Mutating a nanobody against a Sphingomonas acylphosphatase

The surface that this nanobody covered on Sphingomonas acylphosphatase was made of short helical stretches, neighboring loops and a piece of a strand. It mixed exposed hydrophobic side chains with positively charged ones. All structures and binding effects described here came from computation, and none from measurement.

The target sequence was: MMVRETSGQIMRFVVAIKRGLRGQGVEATRAGQVPGVTLVGDANPDRVIVDATDEAVTELRRRFGAFMHVEPMIGHSTL

The starting nanobody, 120 residues long, was: EVQLVESGGGLVQPGGSLRLSCTTSTSISIFSAMGWYRQAPGKQRELVASIIGEDYIKYADSMKGRFTISRDNARNTVFLEMNNLTTEDTAVYYCNAKEVDDDDDERDYWGQGTQVTVSS

Predicted starting complex, target first:
């Protein structure tokens, strides 16, 4: 197994409110509350793009994974 | 199997307070949302309060300021603190847990309900 983490590596993800929970006042922009997560582009309450380190993604999934999708954007890297 | 057990209901005078508890048979961290609904005789079941995830809280407008929802992950329990009760709060109160999976399919789990009666 190749070691995935190198110093300073940042990846881009889509974070989206799970469909059945949309329109109830919870916003995907809350992903920015996690240290190491940076919101990218326009605010959409149901869906955001973020840049995050591996540690930040792990925490994002731990904290929000029950009600948000967190999916990598294929082929994107921000080293 | 997921089971939800409510407790804390009863008879109380107007202006009184009650604290409801809902204990689950599993970790509550797996649920996308947990909350309380109520149903008075002849009425539809209505939302009282909900927690989405760990800390996003929604109250029905009529309960705002009188009711407080909270959760204790270590004890797999969600609470509803009800203050300044009136006869209009008389209802069966139901605990709800919602699980939304990675395909956005929803499952709802309900407790058996606990009766709250506000009467002199």
């Amino acid at each position: 197994m190749m070691v995935r983490e190198t110093s300073g590596q940042i990846m881009r993800f889509v974070v989206a409110i799970k469909r059945g929970l949309r329109g109830q006042g919870v916003e995907a922009t809350r992903a920015g509350q996690v240290p190491g997560v940076t919101l990218v582009g326009d605010a959409n309450p149901d869906r955001v793009i973020v840049d995050a380190t591996d540690e930040a993604v792990t925490e994002l999934r731990r904290r929000f994974g029950a009600f948000m999708h967190v999916e990598p954007m294929i082929g994107h890297s921000t080293l | 199997e997921v089971q939800l057990v409510e407790s804390g209901g009863g008879l109380v005078q107007p202006g009184g307070s009650l604290r409801l508890s809902c204990t689950t048979s599993t970790s509550i961290s797996i649920f996308s949302a947990m909350g309380w609904y109520r149903q008075a005789p002849g009425k539809q079941r209505e939302l009282v309060a909900s927690i989405i995830g760990e800390d996003y809280i929604k109250y029905a407008d009529s309960m705002k300021g009188r009711f407080t929802i909270s959760r204790d992950n270590a004890r797999n329990t969600v609470f509803l603190e009800m203050n300044n009760l009136t006869t209009e709060d008389t209802a069966v109160y139901y605990c709800n847990a919602k699980e939304v999976d990675d395909d956005d399919d929803e499952r709802d789990y309900w407790g058996q309900g606990t009766q709250v009666t506000v009467s002199s």

Residues are numbered sequentially along each chain, without an antibody numbering scheme. Every mutation was made in the binder, and each variant was built on and compared with the baseline, the best design up to that point. CDR1, CDR2 and CDR3 are the binder's three antigen-binding loops.

The first mutation, D102L, replaced a CDR3 aspartate that formed a salt bridge with target K18. In predicted binding against the baseline, the advantage went to the baseline by a wide margin. The variant could not be placed reliably on the target. Leucine cannot pair with a lysine's charge, and a greasy side chain may have been unwelcome in this polar spot.

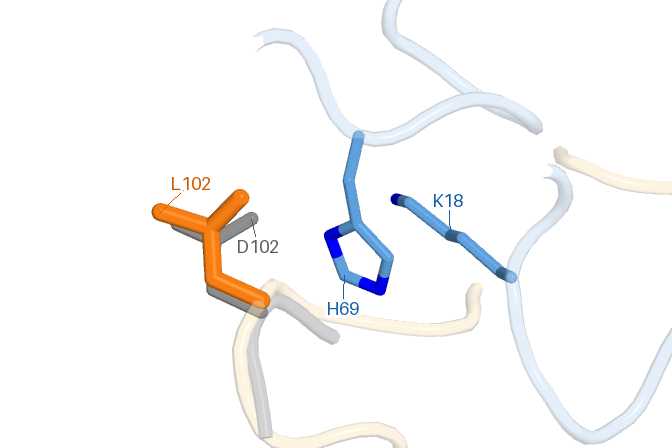
D102L is shown near target K18 and H69, with the old side chain in gray, the new one in orange and target residues in blue. Dashes in these pictures mark polar contacts in a single prediction; the description keeps to bonds found in a majority of the models.

I30V/S32R/D102S changed the same aspartate and two CDR1 residues. I30 only grazed target A66, whereas S32 lay against L21 and hydrogen-bonded to the A66 backbone. Predicted binding was severely impaired, and no dependable pose emerged. A long, charged arginine may not have fitted the serine's place, but the three effects could not be separated.

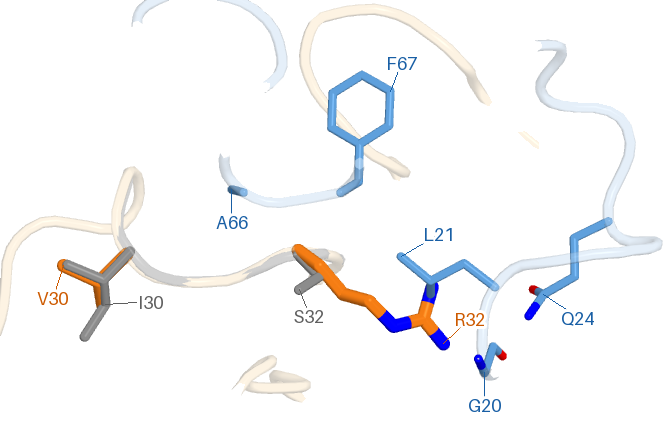
S32R and I30V are shown with target G20, L21, Q24, A66 and F67, the variant overlaid on the earlier design's pose.

S29V altered a CDR1 serine that just reached target A66. With this mutation, binding was expected to stay about level with the baseline, which was retained. Valine touched A66 just as lightly, as befits a peripheral position. Elsewhere, binder Y56 gained a hydrogen bond to target R30, with no evident benefit.

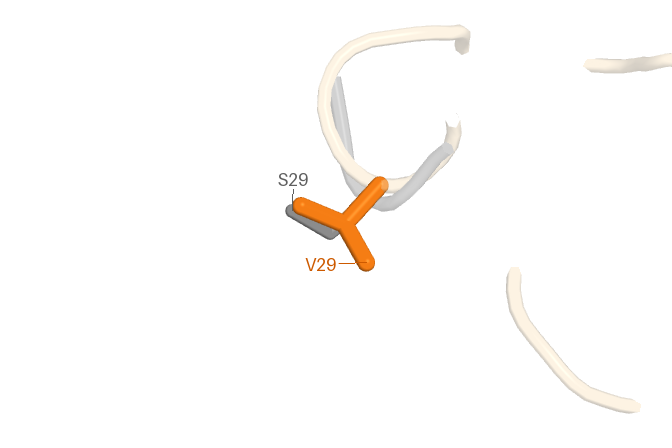
S29V is shown in close-up, with no target residue near enough to be drawn.

K98W replaced a CDR3 lysine in faint contact with target L21. When tryptophan was put there, predicted affinity fell, and the binder's position became uncertain. So slight a contact did not explain the loss, although the rigid indole may have crowded the neighboring loops.

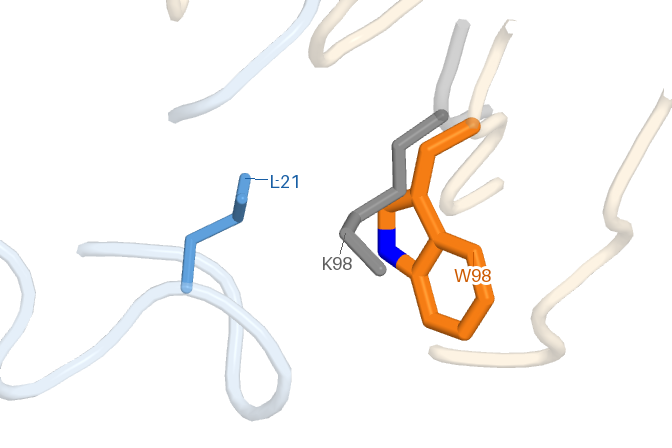
K98W is shown with target L21.

S32I/Y56V/D102F made three positions more hydrophobic. It removed the serine's hydrogen bond to target A66, the aspartate's salt bridge to K18, and a CDR2 aromatic ring that rested on G25, V26 and R30. The predicted effect on binding was negative, and the complex had no well-defined arrangement. Valine probably could not cover the same surface as tyrosine, though any of the mutations could have contributed.

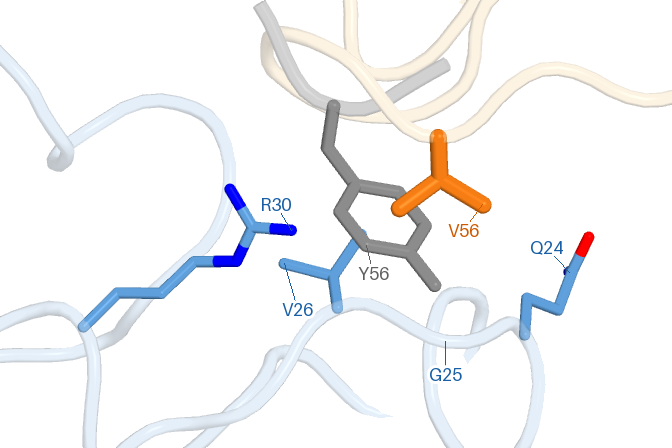
Y56V is shown with target Q24, G25, V26 and R30.

S32T/I52L/D103S made milder changes. S32 met target L21 and A66, I52 in CDR2 packed against Q24 and V26, and D103 in CDR3 brushed R19. Against the baseline, predicted binding was roughly a tie, and the mutations were not kept. T32 now touched F67 but lacked the backbone hydrogen bond, L52 met L21, V26 and F67, and S103 still brushed R19. Binder Y56 traded target G25 for F64 and F67, while a salt bridge from binder E54 to target R62 replaced the one from binder D55 to target R30. The gains and losses apparently offset each other.

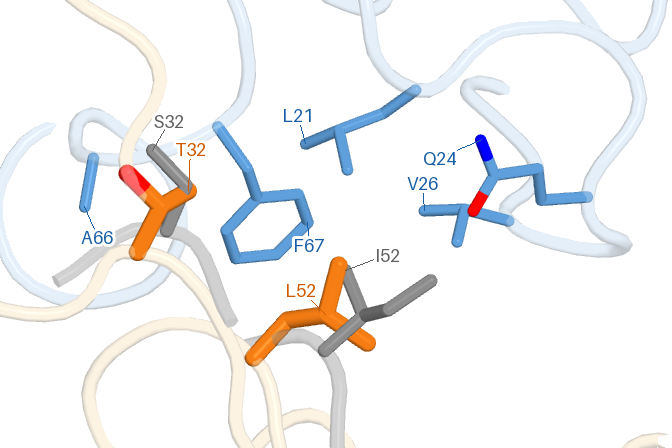
I52L and S32T are shown with target L21, Q24, V26, A66 and F67.

V100R changed a CDR3 valine that packed against target K18 and L21 and hydrogen-bonded to K18 through its own backbone. Binding was predicted to be badly impaired, with no trustworthy pose. Arginine still has that backbone, so the likelier problem was a large positive side chain beside a lysine, where a compact hydrophobic one had fitted.

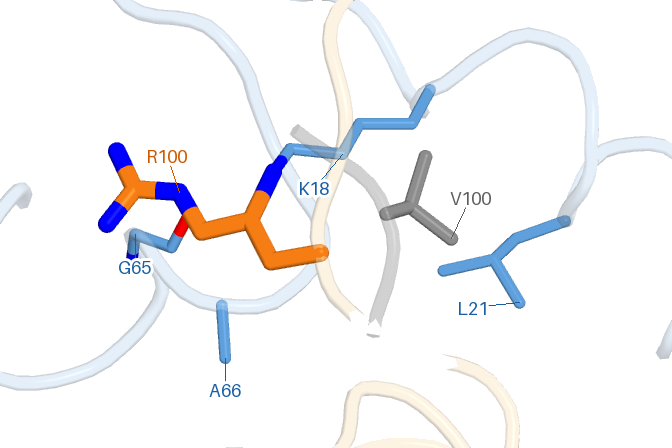
V100R is shown with target K18, L21, G65 and A66.

D104G removed a well-connected CDR3 side chain. The aspartate lay against target R19, formed a salt bridge with it, and hydrogen-bonded to both its backbone and H69. With glycine, binding was expected to decrease relative to the baseline. No reliable placement was found. Glycine offers no side-chain acceptors and may also have loosened the loop.

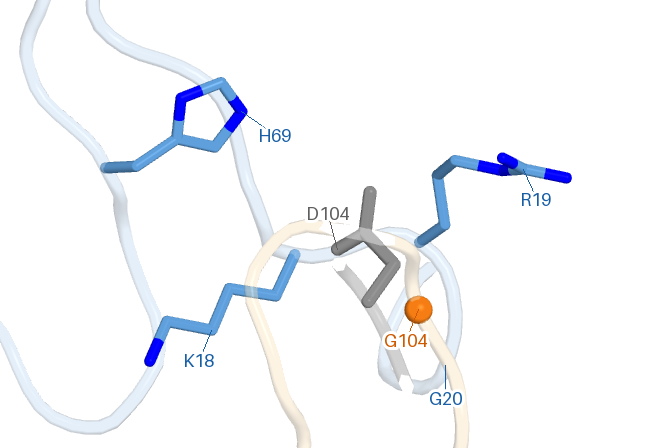
D104G is shown with target K18, R19, G20 and H69.

D104T exchanged the same partner of target R19 and H69 for a small, neutral, polar residue. When threonine went in, predicted affinity fell sharply, and the pose was again unresolved. A single hydroxyl apparently could not stand in for a carboxylate, which has a charge and two accepting oxygens. Why threonine fared worse than glycine was unclear.

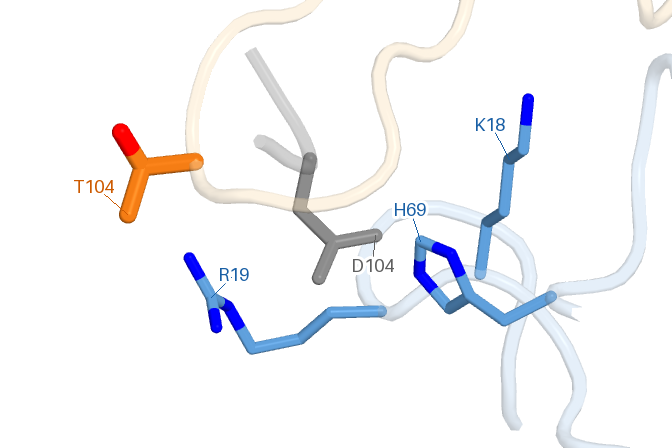
D104T is shown with target K18, R19 and H69, the variant overlaid on the earlier design's pose.

D101T made the same substitution at a CDR3 aspartate that only skimmed target K18 and H69. Its predicted effect on binding was essentially neutral, and the baseline stood. Threonine kept both light contacts. Merely lying near a positive surface, it seemed, did not make an acidic residue important.

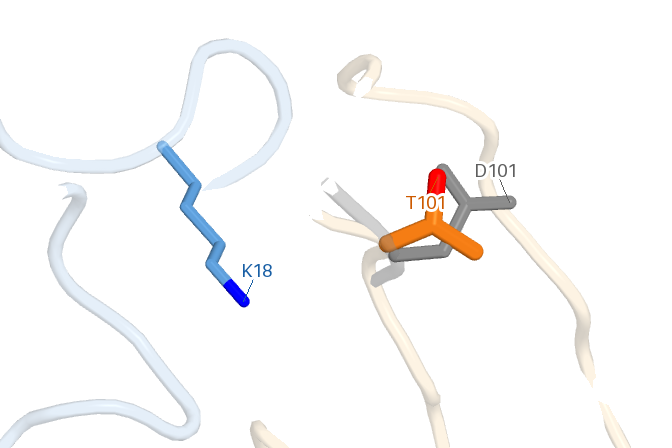
D101T is shown with target K18.

D102W placed a large aromatic residue where the aspartate paired with target K18. In the predicted comparison of binding, the baseline had the advantage. The variant lacked a convincing pose. Tryptophan can stack against a lysine, but it seemed to suit this polar site poorly, as leucine had, although its penalty was smaller.

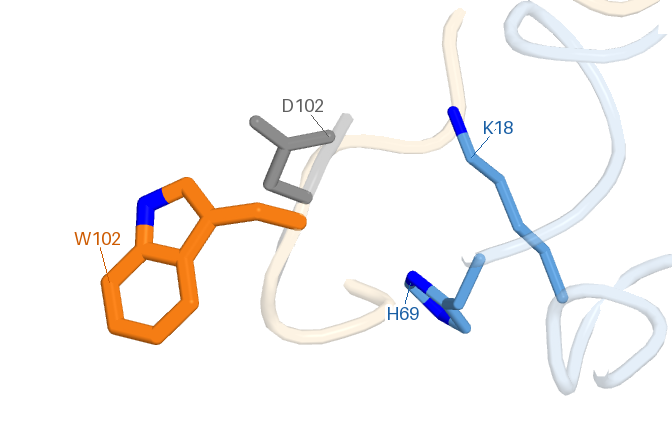
D102W is shown with target K18 and H69.

I30M/I52R/V100N altered all three binding loops. I30 sat at the fringe near target A66, I52 lay on Q24 and V26, and V100 lay on K18 and L21. In predicted binding, this variant was greatly impaired, and its placement was doubtful. Making two hydrophobic packing residues polar was a plausible cause, but no single mutation could be blamed.

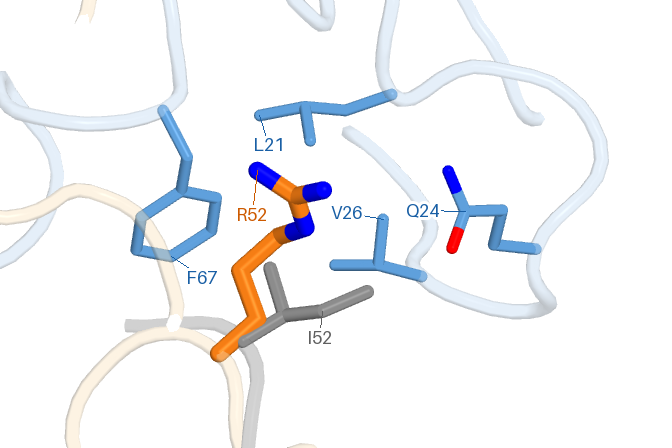
I52R is shown with target L21, Q24, V26 and F67, the variant overlaid on the earlier design's pose.

Y56F took the hydroxyl off the ring that rested on target G25, V26 and R30. With this change, binding was expected to increase, and the variant became the new baseline. Phenylalanine kept those contacts and added Q24. The ring probably did the useful work, and without a hydroxyl that needed water or a partner it may have settled more easily against the loop.

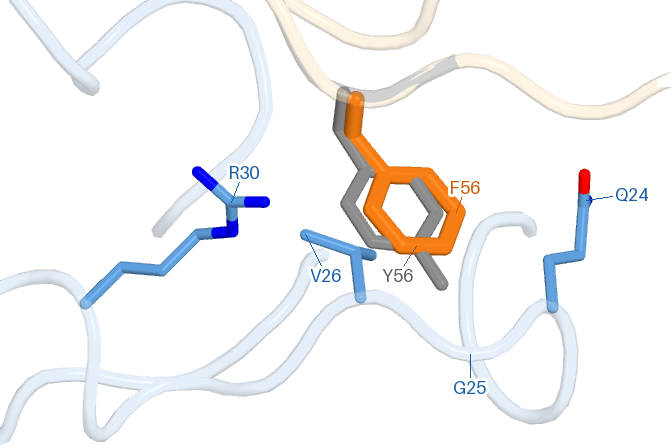
Y56F is shown with target Q24, G25, V26 and R30.

S29M/I57T/D103N was built on the Y56F design. S29 lightly touched target A66, while I57 in CDR2 and D103 had no consistent target contact. When these mutations were introduced, predicted affinity rose, and all three were carried forward. M29 reached weakly toward R62, R63 and A66, and T57 and N103 stayed clear of the target. Binder I52 gained contact with L21, F56 lost Q24, and D102 lost its salt bridge to K18. These shifts did not explain the gain or assign it to one mutation. They did suggest that the earlier losses at position 102 involved more than the salt bridge.

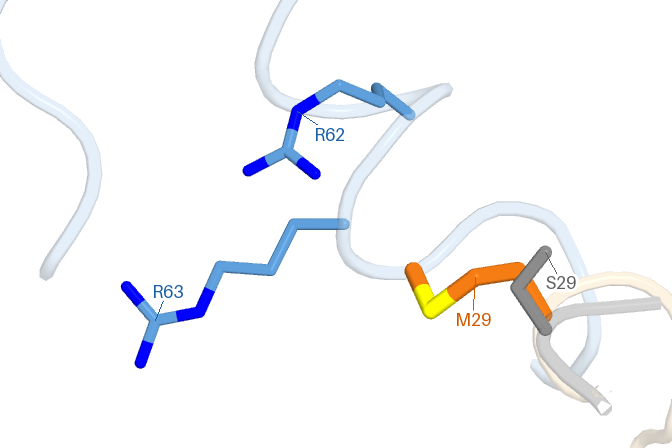
S29M is shown with target R62 and R63.

S32I was next tested alone. In this baseline the serine packed against target L21 and F67 and still hydrogen-bonded to the A66 backbone. The predicted effect on binding was strongly negative, and the binder had no credible pose. Isoleucine is larger and has no hydroxyl. Because the threonine-containing variant had held level without that hydrogen bond, crowding was a likely part of the explanation.

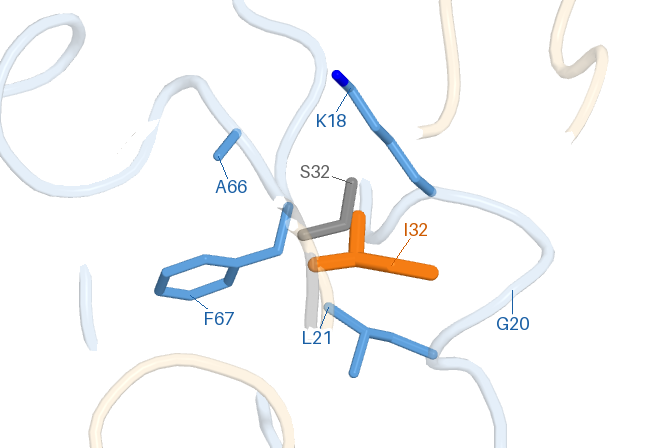
S32I is shown with target K18, G20, L21, A66 and F67.

A33K lengthened the adjacent CDR1 residue, an alanine that scarcely reached target L21. Compared with the baseline, the variant had the advantage in predicted binding and took its place. K33 packed against L21 and hydrogen-bonded to Q24, while binder I52 gave up its L21 contact. Lysine probably suited the site because its hydrocarbon stem could cover the leucine while its amino group reached the glutamine.

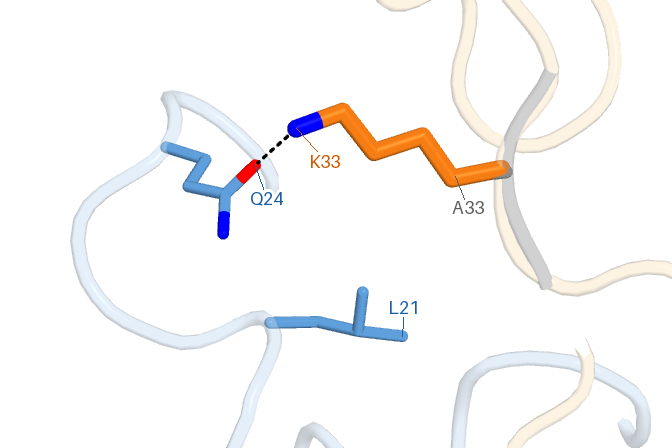
A33K is shown with target L21 and Q24.

I52V shortened the residue that now packed against target Q24, V26 and F67. Predicted binding was about unchanged, so isoleucine stayed. Valine lost Q24 but held V26 and F67, suggesting that these two hydrophobic contacts were the ones that mattered.

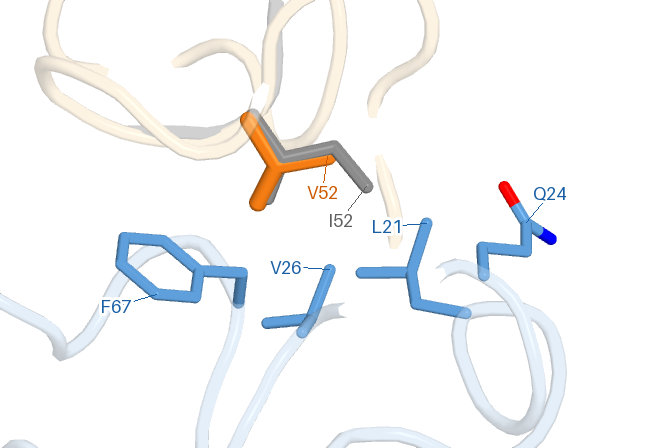
I52V is shown with target L21, Q24, V26 and F67.

I30L/K33F/F56Y changed the isoleucine bordering target A66, the lysine that engaged L21 and Q24, and the ring on G25, V26, R30 and F67. With these mutations, binding was expected to decrease greatly relative to the baseline. L30 remained peripheral, and F33 made only glancing contact with L21 and Q24. Y56 kept the ring's contacts and added hydrogen bonds to R30 and the E27 backbone, yet these did not rescue the variant. Losing the lysine's interactions and restoring the hydroxyl may both have been costly, though their shares were unknown.

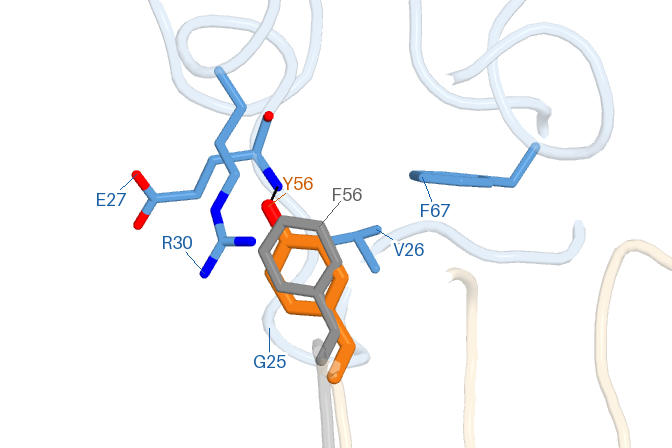
F56Y is shown with target G25, V26, E27, R30 and F67.

The best design overall was therefore S29M/A33K/Y56F/I57T/D103N. It was predicted to bind far better than the starting nanobody, although its modelled interface was only moderately certain.

Its sequence was: EVQLVESGGGLVQPGGSLRLSCTTSTSIMIFSKMGWYRQAPGKQRELVASIIGEDFTKYADSMKGRFTISRDNARNTVFLEMNNLTTEDTAVYYCNAKEVDDNDDERDYWGQGTQVTVSS

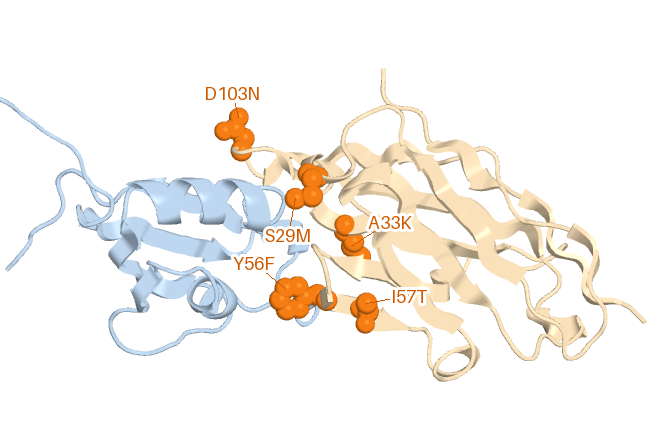
The final complex is shown with the target in pale blue, the binder in pale orange and the side chains that differ from the start as orange spheres.

The predictions favored a binder that covered the target's hydrophobic L21, V26 and F67 with closely fitting side chains. They favored a small serine at binder position 32, by the A66 backbone, and lysine at 33, spanning L21 and Q24. In CDR2 they favored a branched aliphatic residue at 52 and phenylalanine at 56, with D55 paired to target R30, though D55 itself was never mutated. In CDR3 they favored valine at 100, against K18 and L21, and aspartate at 104, which in the final model hydrogen-bonded to the R19 backbone and H69 without its earlier salt bridge.

The changes to avoid, on these predictions, were bulk at 32 or 98, arginine at 100, large hydrophobic residues at 102 and loss of the carboxylate at 104. Peripheral positions 29, 101 and 103 tolerated the substitutions tried, and additional hydrogen bonds did not by themselves ensure stronger predicted binding.